# Designing an antibody Fv against a DUF6968 protein

The target is a bacterial DUF6968 domain-containing protein.

Target sequence: MSKLAPIPTDFTSIVASREFEIIQSGVLNKLIVQVGMPIQDVETVDGYDWRCPVRIIDGDTIRERRACGVDSFQALHLAMQLIQDEVNQIAAEEGSHVNLFS

Starting Fv, numbered sequentially along each chain: VH: EVKLVESGGGLVKPGGSLKLSCAASGFTLKDNVVSWVRQTADKRLEWVASIFINGKTLYSGSVKGRFTISRDIARNILYLQMSSLRSEDTAMYYCAREDVKKGNFDHWGQGTLVTVSS VL: DVVVTQTPLSLPVSLGDQASISCRSSEVLLAFFNLTYLEWYLQKPGQSPKLLIYKASNRAPGVPDRFSGSGSGTDFTLKISRVEAEDLGVYYCFDNSIRRPKFGGGTKLEIK

A model of the two together, with the target as the first chain:
Amino acid sequence: MSKLAPIPTDFTSIVASREFEIIQSGVLNKLIVQVGMPIQDVETVDGYDWRCPVRIIDGDTIRERRACGVDSFQALHLAMQLIQDEVNQIAAEEGSHVNLFS
Amino acid sequence: EVKLVESGGGLVKPGGSLKLSCAASGFTLKDNVVSWVRQTADKRLEWVASIFINGKTLYSGSVKGRFTISRDIARNILYLQMSSLRSEDTAMYYCAREDVKKGNFDHWGQGTLVTVSS
Amino acid sequence: DVVVTQTPLSLPVSLGDQASISCRSSEVLLAFFNLTYLEWYLQKPGQSPKLLIYKASNRAPGVPDRFSGSGSGTDFTLKISRVEAEDLGVYYCFDNSIRRPKFGGGTKLEIK
């Protein structure tokens, strides 16, 4: 059996974006989370599954992630859960405080 | 011992200006987040403004564009420059220190009264 | 604008009673992200406010264990298991999960 290709994280377009203010040990910075358009390019044994790219911009650091699903709806749903978990993980760090930008 | 002492309150007419000071001791403004919080006569509390360790500032919507928070690191004094004052700005103004690990107001001053009336 | 609603506004008690105070934020995205930076303060007559609870459930140093905080998302509760005379005053919740943080309207804990 051939080795399956690595799952990409790149975007074609941004579907949604949210800016937060973060405070880390008294220093105020920005946190931006972005969801990209779901893309059917995840190679499987029987064809292609969907991925939904996610980008986390934490000051100067950019993290690129993705969630995978059997259709675009599932991929998007799992991407929103991934964003929820990423924000909560940042907020759980000692000395960290994440505020909604409103 | 951490202490915060506000001063500069008084009576001012609507549209006027006033500058509040908060002398800090027992800690440095350079290394701490400090804020202004006000209390109106009906006992409601309102966060007014904060200045962070990197010098960035946040303001409540009710004062943005009219108030300026600043600090003199060398003298360890926090300021609130108030302008275009309105009757609803009448309050006791407290300065408070935010604990950088917990993110809460762990020390408050005694307050200084600002009265805005004709 | 985000509204922080605190109930009741006045809570008359007898000493030794259990007391319960509610705080609710109108910002629905707090529930989605589960941001829990809710604080509780007590202001006794003639004094500045004093921190009781931070991050919804953590007691500040020196706060007796008869005080407990709970809740997440948009709904929070402060409980006092047995009210003592030193607990009287005005209690405020503070929603520090939004850019422009907001205090609740206050709850006066007083003797019947």

The structures and binding effects described here, however plausible, are only predictions.

## CDR-H2 and the VL loops

The first mutant changes VH leucine 58 to asparagine, VL phenylalanine 32 to tyrosine, VL tyrosine 37 to histidine and VL asparagine 96 to leucine. The old residues touch, respectively, the target's Leu28, its helix at Met80 and Gln84, His97 and Val98, and His97 again.

Looking at the four together, the predicted binding verdict is favorable, and this becomes the template, the best design so far. VH Asn58 hydrogen-bonds to target Glu21 and VL His37 to target His97. VL Tyr32 keeps the helix contacts, while VL Leu96 only grazes target Asn99. The new polar pairings may help, but no mutation can be credited alone.

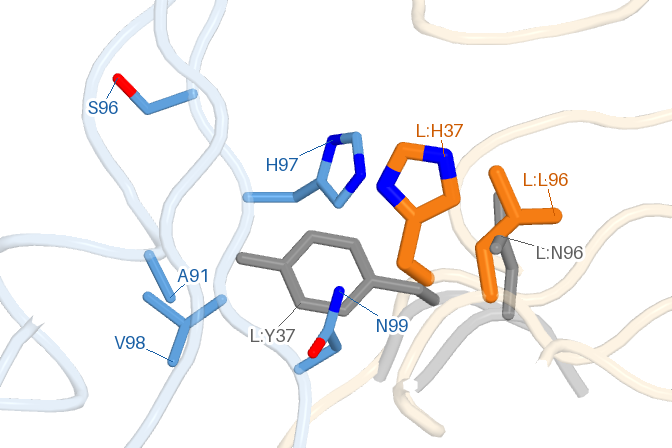
VL tyrosine 37 to histidine and asparagine 96 to leucine near target His97, Val98 and Asn99, with old side chains gray, new ones orange and target residues blue. Here and below, any dashes link polar atoms that lie close in one sampled model; the discussion ignores those that don't recur across predictions.

## CDR-L3 and the target's C-terminal stretch

Let's talk about VL isoleucine 98 to alanine, at a CDR-L3 position that just brushes target Asn99 and Leu100. Predicted binding hardly changes, so the template stays. Alanine makes the same faint contacts, suggesting that the larger side chain adds little. Neighboring VL Arg99 loses its salt bridge to target Glu21 without evident cost.

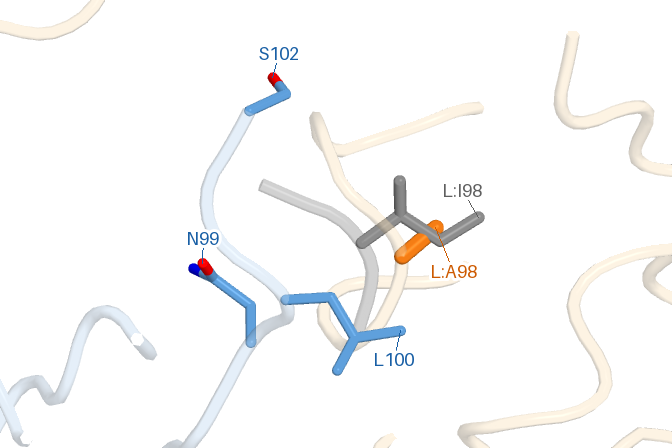
VL isoleucine 98 to alanine beside target Asn99, Leu100 and Ser102.

Next come VH isoleucine 53 to phenylalanine, VL leucine 29 to serine, VL arginine 99 to valine and VL arginine 100 to threonine. VH Ile53 rests on target Gly26, and VL Leu29 on target Leu100. VL Arg99 holds target Glu21, Leu100 and Phe101, while VL Arg100 skims target Ser102.

Predicted outcome: loss of affinity, and the template stands. VH Phe53 spreads over target Ser25 to Val27, and VL Ser29 hydrogen-bonds to target Arg18. VL Val99 keeps the backbone bond to target Leu100 but cannot form a salt bridge, and VL Thr100 has no lasting contact. Lost hydrophobic cover on target Leu100 is one possible cause.

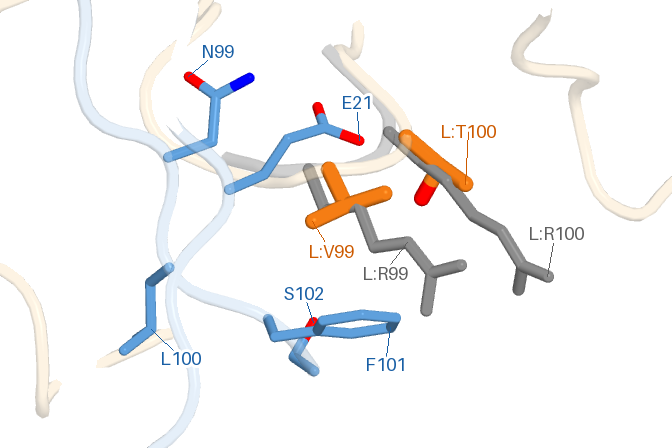
VL arginine 99 to valine and arginine 100 to threonine near target Glu21, Phe101 and Ser102.

Another mutant takes VH asparagine 58 back to leucine and VL serine 97 to isoleucine. The asparagine hydrogen-bonds to target Glu21, and the serine pairs backbone to backbone with target Leu100.

For this pair, the predicted verdict is unfavorable, and neither is kept. VH Leu58 lies against target Glu21 and Leu28 with no hydrogen bond, VL Ile97 loses the backbone pairing, and the VL Arg99 salt bridge goes too. Greasy contacts seem a poor exchange for these polar links.

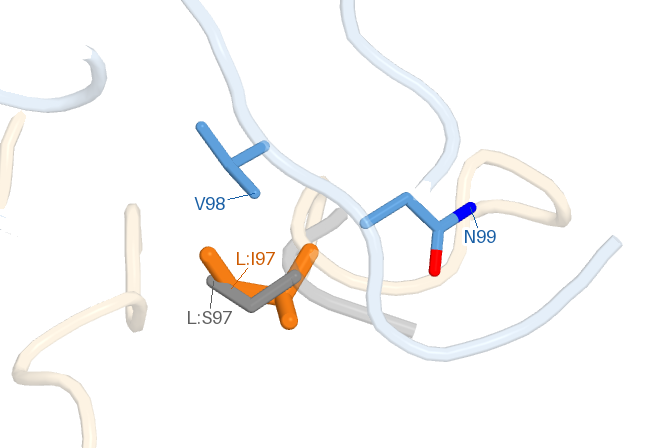
VL serine 97 to isoleucine beside target Val98 and Asn99.

Now consider VL serine 97 to asparagine alone, at that same backbone link to target Leu100. It is predicted to help binding and joins the template. The backbone bond persists, and VL Leu35 slips off target Leu100, so the contacts don't explain the gain. Asparagine may suit the loop's shape better.

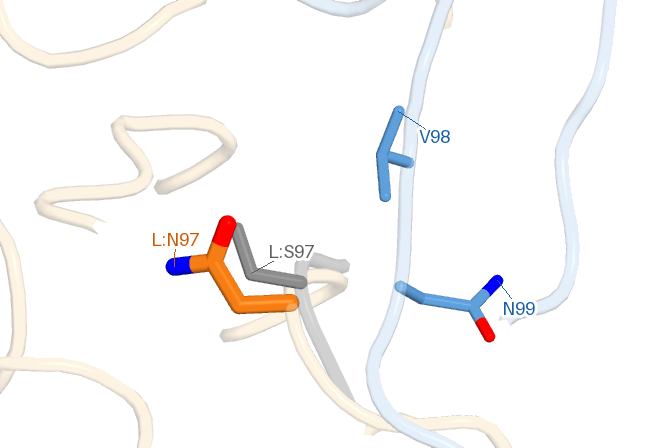
VL serine 97 to asparagine beside target Val98 and Asn99.

## CDR-H2 around target Glu21 and Leu28

Here VH phenylalanine 52 goes to tyrosine and VH asparagine 58 to histidine. The phenylalanine sits on target Ile23 and Leu28, and the asparagine bonds to target Glu21.

Predicted outcome: essentially no change in affinity, so the template is retained. VH Tyr52 covers the same residues, and VH His58 keeps the hydrogen bond while adding contact with target Leu28. Each replacement appears to do its predecessor's job.

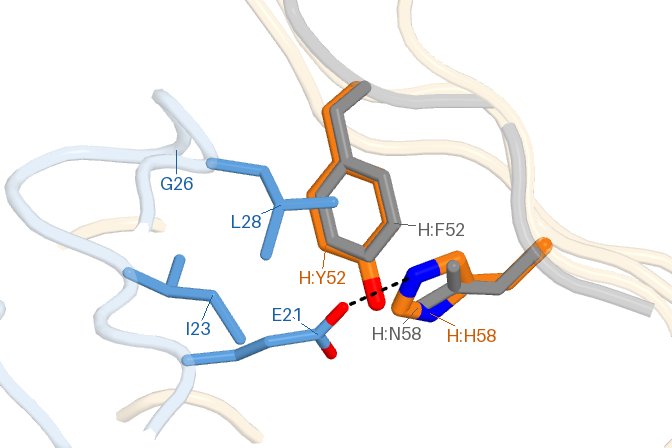
VH phenylalanine 52 to tyrosine and asparagine 58 to histidine near target Glu21, Ile23 and Leu28.

## Target His97 to Ser102

This mutant changes VL histidine 37 to tryptophan and VL arginine 99 to serine. The histidine lies against target His97 and hydrogen-bonds to it. The arginine touches target Glu21 and Phe101 and pairs with the Leu100 backbone.

Looking at both, the modelled binding verdict is favorable, and they enter the template. VL Trp37 stays on target His97 without the hydrogen bond, and VL Leu96 now engages that histidine too. VL Ser99 keeps arginine's contacts and adds hydrogen bonds to target Ser102, backbone included. A small hydroxyl side chain plausibly fits the target's chain end better, outweighing bonds lost to target Gly95 and Ser96.

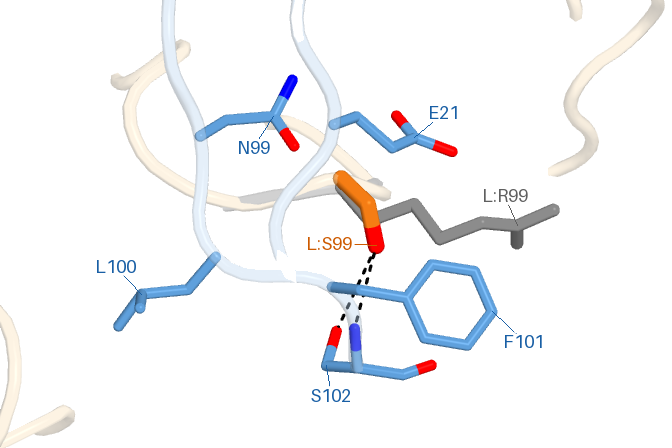
VL arginine 99 to serine among target Glu21, Leu100, Phe101 and Ser102.

## CDR-L1 and the target helix

Let's take VL phenylalanine 33 to isoleucine with VL leucine 96 to serine. The phenylalanine nestles among target Phe20, Ile83, Gln84 and Val87, and the leucine leans on target His97.

The pair is predicted to hurt binding and is dropped. VL Ile33 reaches only target Phe20, while VL Ser96 retains just a backbone bond to target His97. Both smaller side chains give up packing, and isoleucine seems too short to bridge strand and helix.

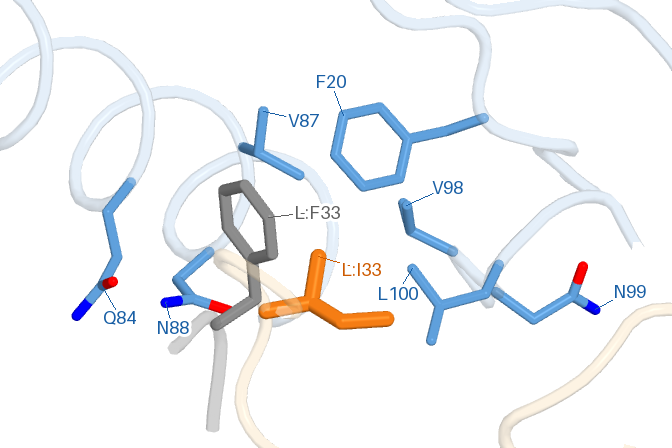
VL phenylalanine 33 to isoleucine near target Phe20, Gln84 and Val87.

Four VL mutations follow: phenylalanine 33 to tyrosine, asparagine 34 to glutamate, leucine 35 to phenylalanine and arginine 100 to glutamate. Beside the well-packed VL Phe33, the others make only light contacts: VL Asn34 with target Asn88, VL Leu35 around target Val98, and VL Arg100 with target Ser102.

Predicted outcome: loss of affinity, leaving the template unchanged. VL Tyr33 hydrogen-bonds to target Arg18 but leaves Ile83 and Gln84. VL Glu34 engages target Asn88, VL Phe35 packs widely, and VL Glu100 finds no partner. VL Tyr32 also stops packing on target Gln84, so the extra bulk may unsettle the loop.

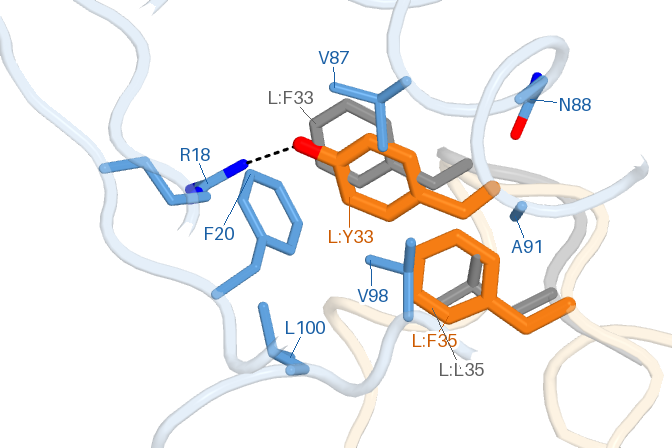
VL phenylalanine 33 to tyrosine and leucine 35 to phenylalanine near target Arg18, Phe20, Val87 and Val98.

Next are VH isoleucine 53 to valine and VL tyrosine 32 to tryptophan. The isoleucine contacts target Gly26 and Val27, and the tyrosine lies on target Met80 and Gln84.

Here the predicted verdict is favorable, and both go into the template. Each keeps its partners and backbone hydrogen bond. Meanwhile, VL Asn34 gains packing and a backbone bond with target Asn88, and VL Leu35 settles on target Val98. The larger ring may seat CDR-L1 better, though the valine could also contribute.

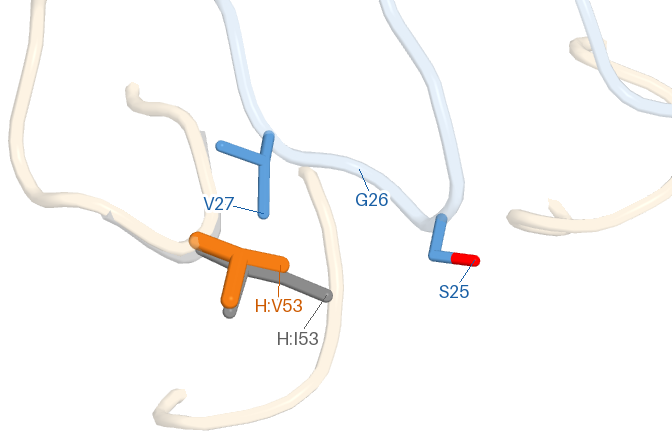
VH isoleucine 53 to valine beside target Ser25, Gly26 and Val27.

## The two VL loops together

Consider VL tryptophan 32 to leucine, leucine 96 to asparagine, isoleucine 98 to leucine and serine 99 to arginine. On the target, the tryptophan covers Met80 and Gln84, the leucine holds His97, the isoleucine brushes Asn99 and Leu100, and the serine bonds to Leu100 and Ser102.

The set is predicted to weaken binding and is not carried forward. VL Asn96 and VL Leu98 preserve the earlier contacts. VL Leu32, however, scarcely reaches the helix, and VL Arg99 lacks the bonds to target Ser102. Those two losses are the likeliest causes.

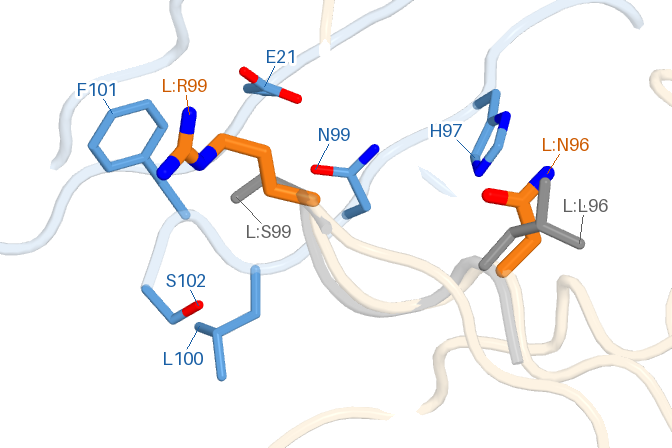
VL serine 99 to arginine and leucine 96 to asparagine near target His97, Leu100 and Ser102.

VL phenylalanine 33 to tyrosine now appears with VL serine 99 to leucine. The phenylalanine touches target Phe20, Gln84 and Val87, and the serine anchors target Leu100 and Ser102.

Predicted outcome: a large loss of affinity, so the template holds. VL Tyr33 keeps its packing and bonds to target Arg18, but VL Leu99 makes no hydrogen bonds to target Ser102. VL Asn34 and VL Leu35 also lose packing. The missing serine hydroxyl is a plausible cause, though tyrosine may share the blame.

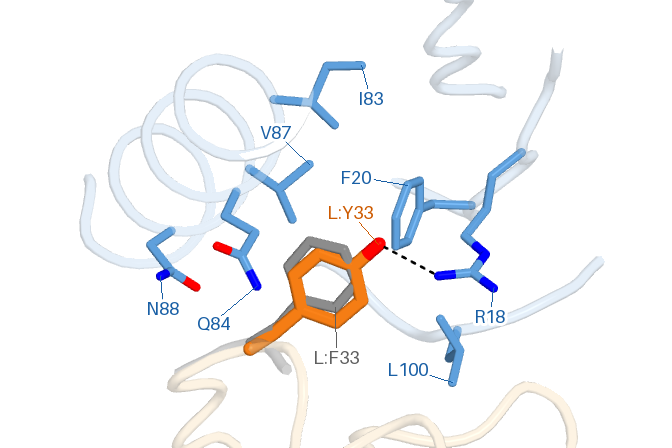
VL phenylalanine 33 to tyrosine near target Arg18, Phe20, Gln84 and Val87.

Another pair is VL isoleucine 98 to phenylalanine and VL arginine 100 to serine. The isoleucine grazes target Asn99 and Leu100, and the arginine grazes target Ser102.

Looking at these two, the computed binding verdict is unfavorable, and both are set aside. VL Phe98 packs against target Leu100, VL Ser100 has no stable contact, and VL Asn34 lets go of target Asn88. Added packing in one loop may come at the other's expense.

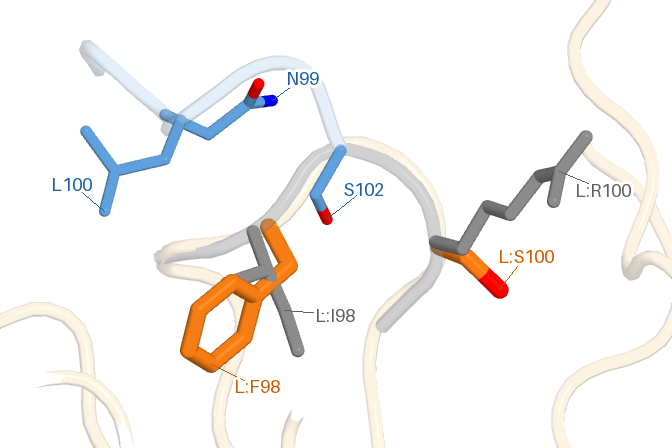
VL isoleucine 98 to phenylalanine and arginine 100 to serine near target Asn99, Leu100 and Ser102.

## CDR-H1 and CDR-L1

Let's talk about VH valine 33 to alanine and VL leucine 35 to glutamate. The valine rests on target Gly26, and the leucine on target Val98.

They are predicted to hurt binding severely, and the template stays. VH Ala33 hardly reaches the glycine, VL Glu35 makes no lasting contact, and VL Trp32 shifts off target Met80. A charge facing a hydrophobic patch is probably costly, on top of the lost VH packing.

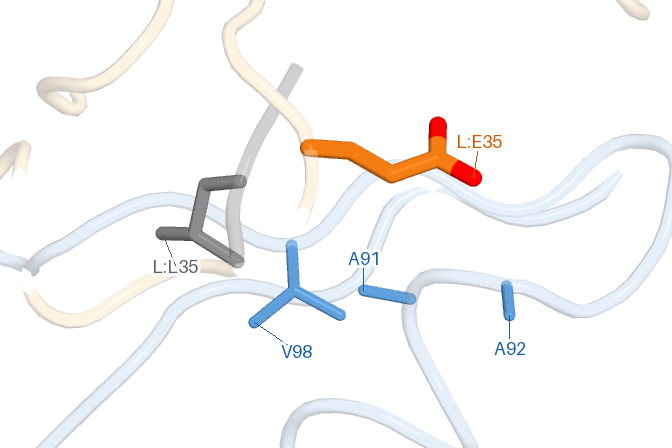
VL leucine 35 to glutamate near target Ala91, Ala92 and Val98.

Now VL leucine 29 goes to tyrosine and VL leucine 30 to phenylalanine. They touch target Arg18 and Leu100, respectively.

Predicted outcome: loss of affinity, and neither is adopted. Both rings keep those partners, but VL Asn34 and VL Leu35 lose their hold on target Asn88 and Val98. The added bulk seems to displace the rest of the loop.

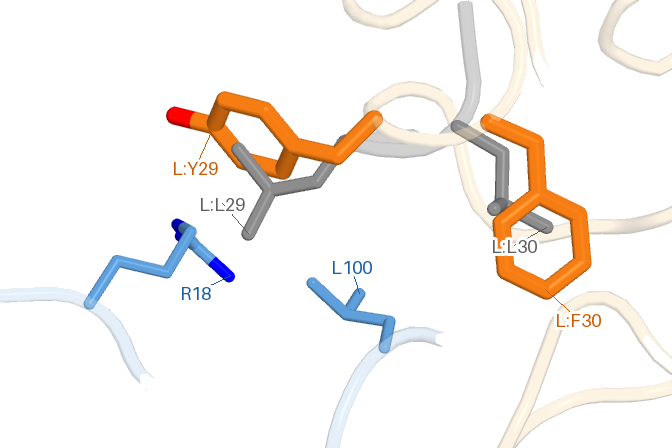
VL leucine 29 to tyrosine and leucine 30 to phenylalanine beside target Arg18 and Leu100.

## What this target wants

The best design carries VH Val53 and Asn58 with VL Trp32, Trp37, Leu96, Asn97 and Ser99. It is predicted to bind far better than the starting Fv, with a confidently modelled interface.

Its sequence: VH: EVKLVESGGGLVKPGGSLKLSCAASGFTLKDNVVSWVRQTADKRLEWVASIFVNGKTNYSGSVKGRFTISRDIARNILYLQMSSLRSEDTAMYYCAREDVKKGNFDHWGQGTLVTVSS VL: DVVVTQTPLSLPVSLGDQASISCRSSEVLLAWFNLTWLEWYLQKPGQSPKLLIYKASNRAPGVPDRFSGSGSGTDFTLKISRVEAEDLGVYYCFDLNISRPKFGGGTKLEIK

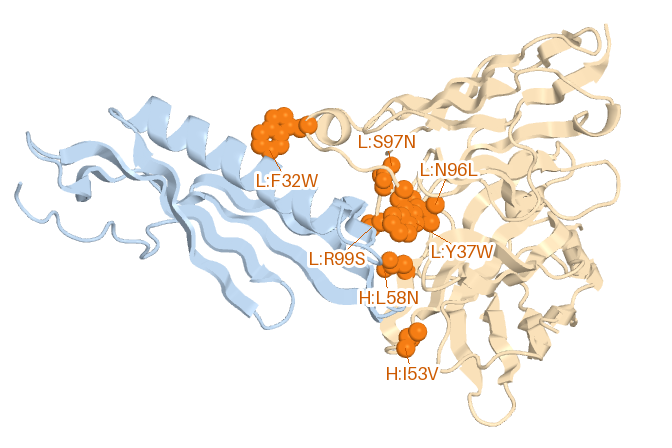
The final complex, with the target pale blue, the binder pale orange and side chains that differ from the start as orange spheres.

Most mutations came in groups, so individual preferences are inferences. On the target helix, the predictions favor a large aromatic at VL 32 over Met80 and Gln84, with phenylalanine at VL 33 bridging to Phe20. Leucines at VL 30 and 35 cover target Leu100 and Val98, while VL Trp37 and Leu96 pack against target His97.

At the target's C-terminal end, they favor backbone pairing with Leu100, using asparagine at VL 97 and serine at VL 99, which also bonds to Ser102. On VH, they favor valines at 33 and 53 against target Gly26, an aromatic at 52 over target Ile23 and Leu28, and a hydrogen-bonding side chain at 58 for target Glu21.

They argue against a charge at VL 35, hydrophobic replacements at VL 97 or 99, smaller side chains at VL 32 or 33, and extra bulk at VL 29 and 30. New contacts that loosen CDR-L1's hold on the helix are also best avoided.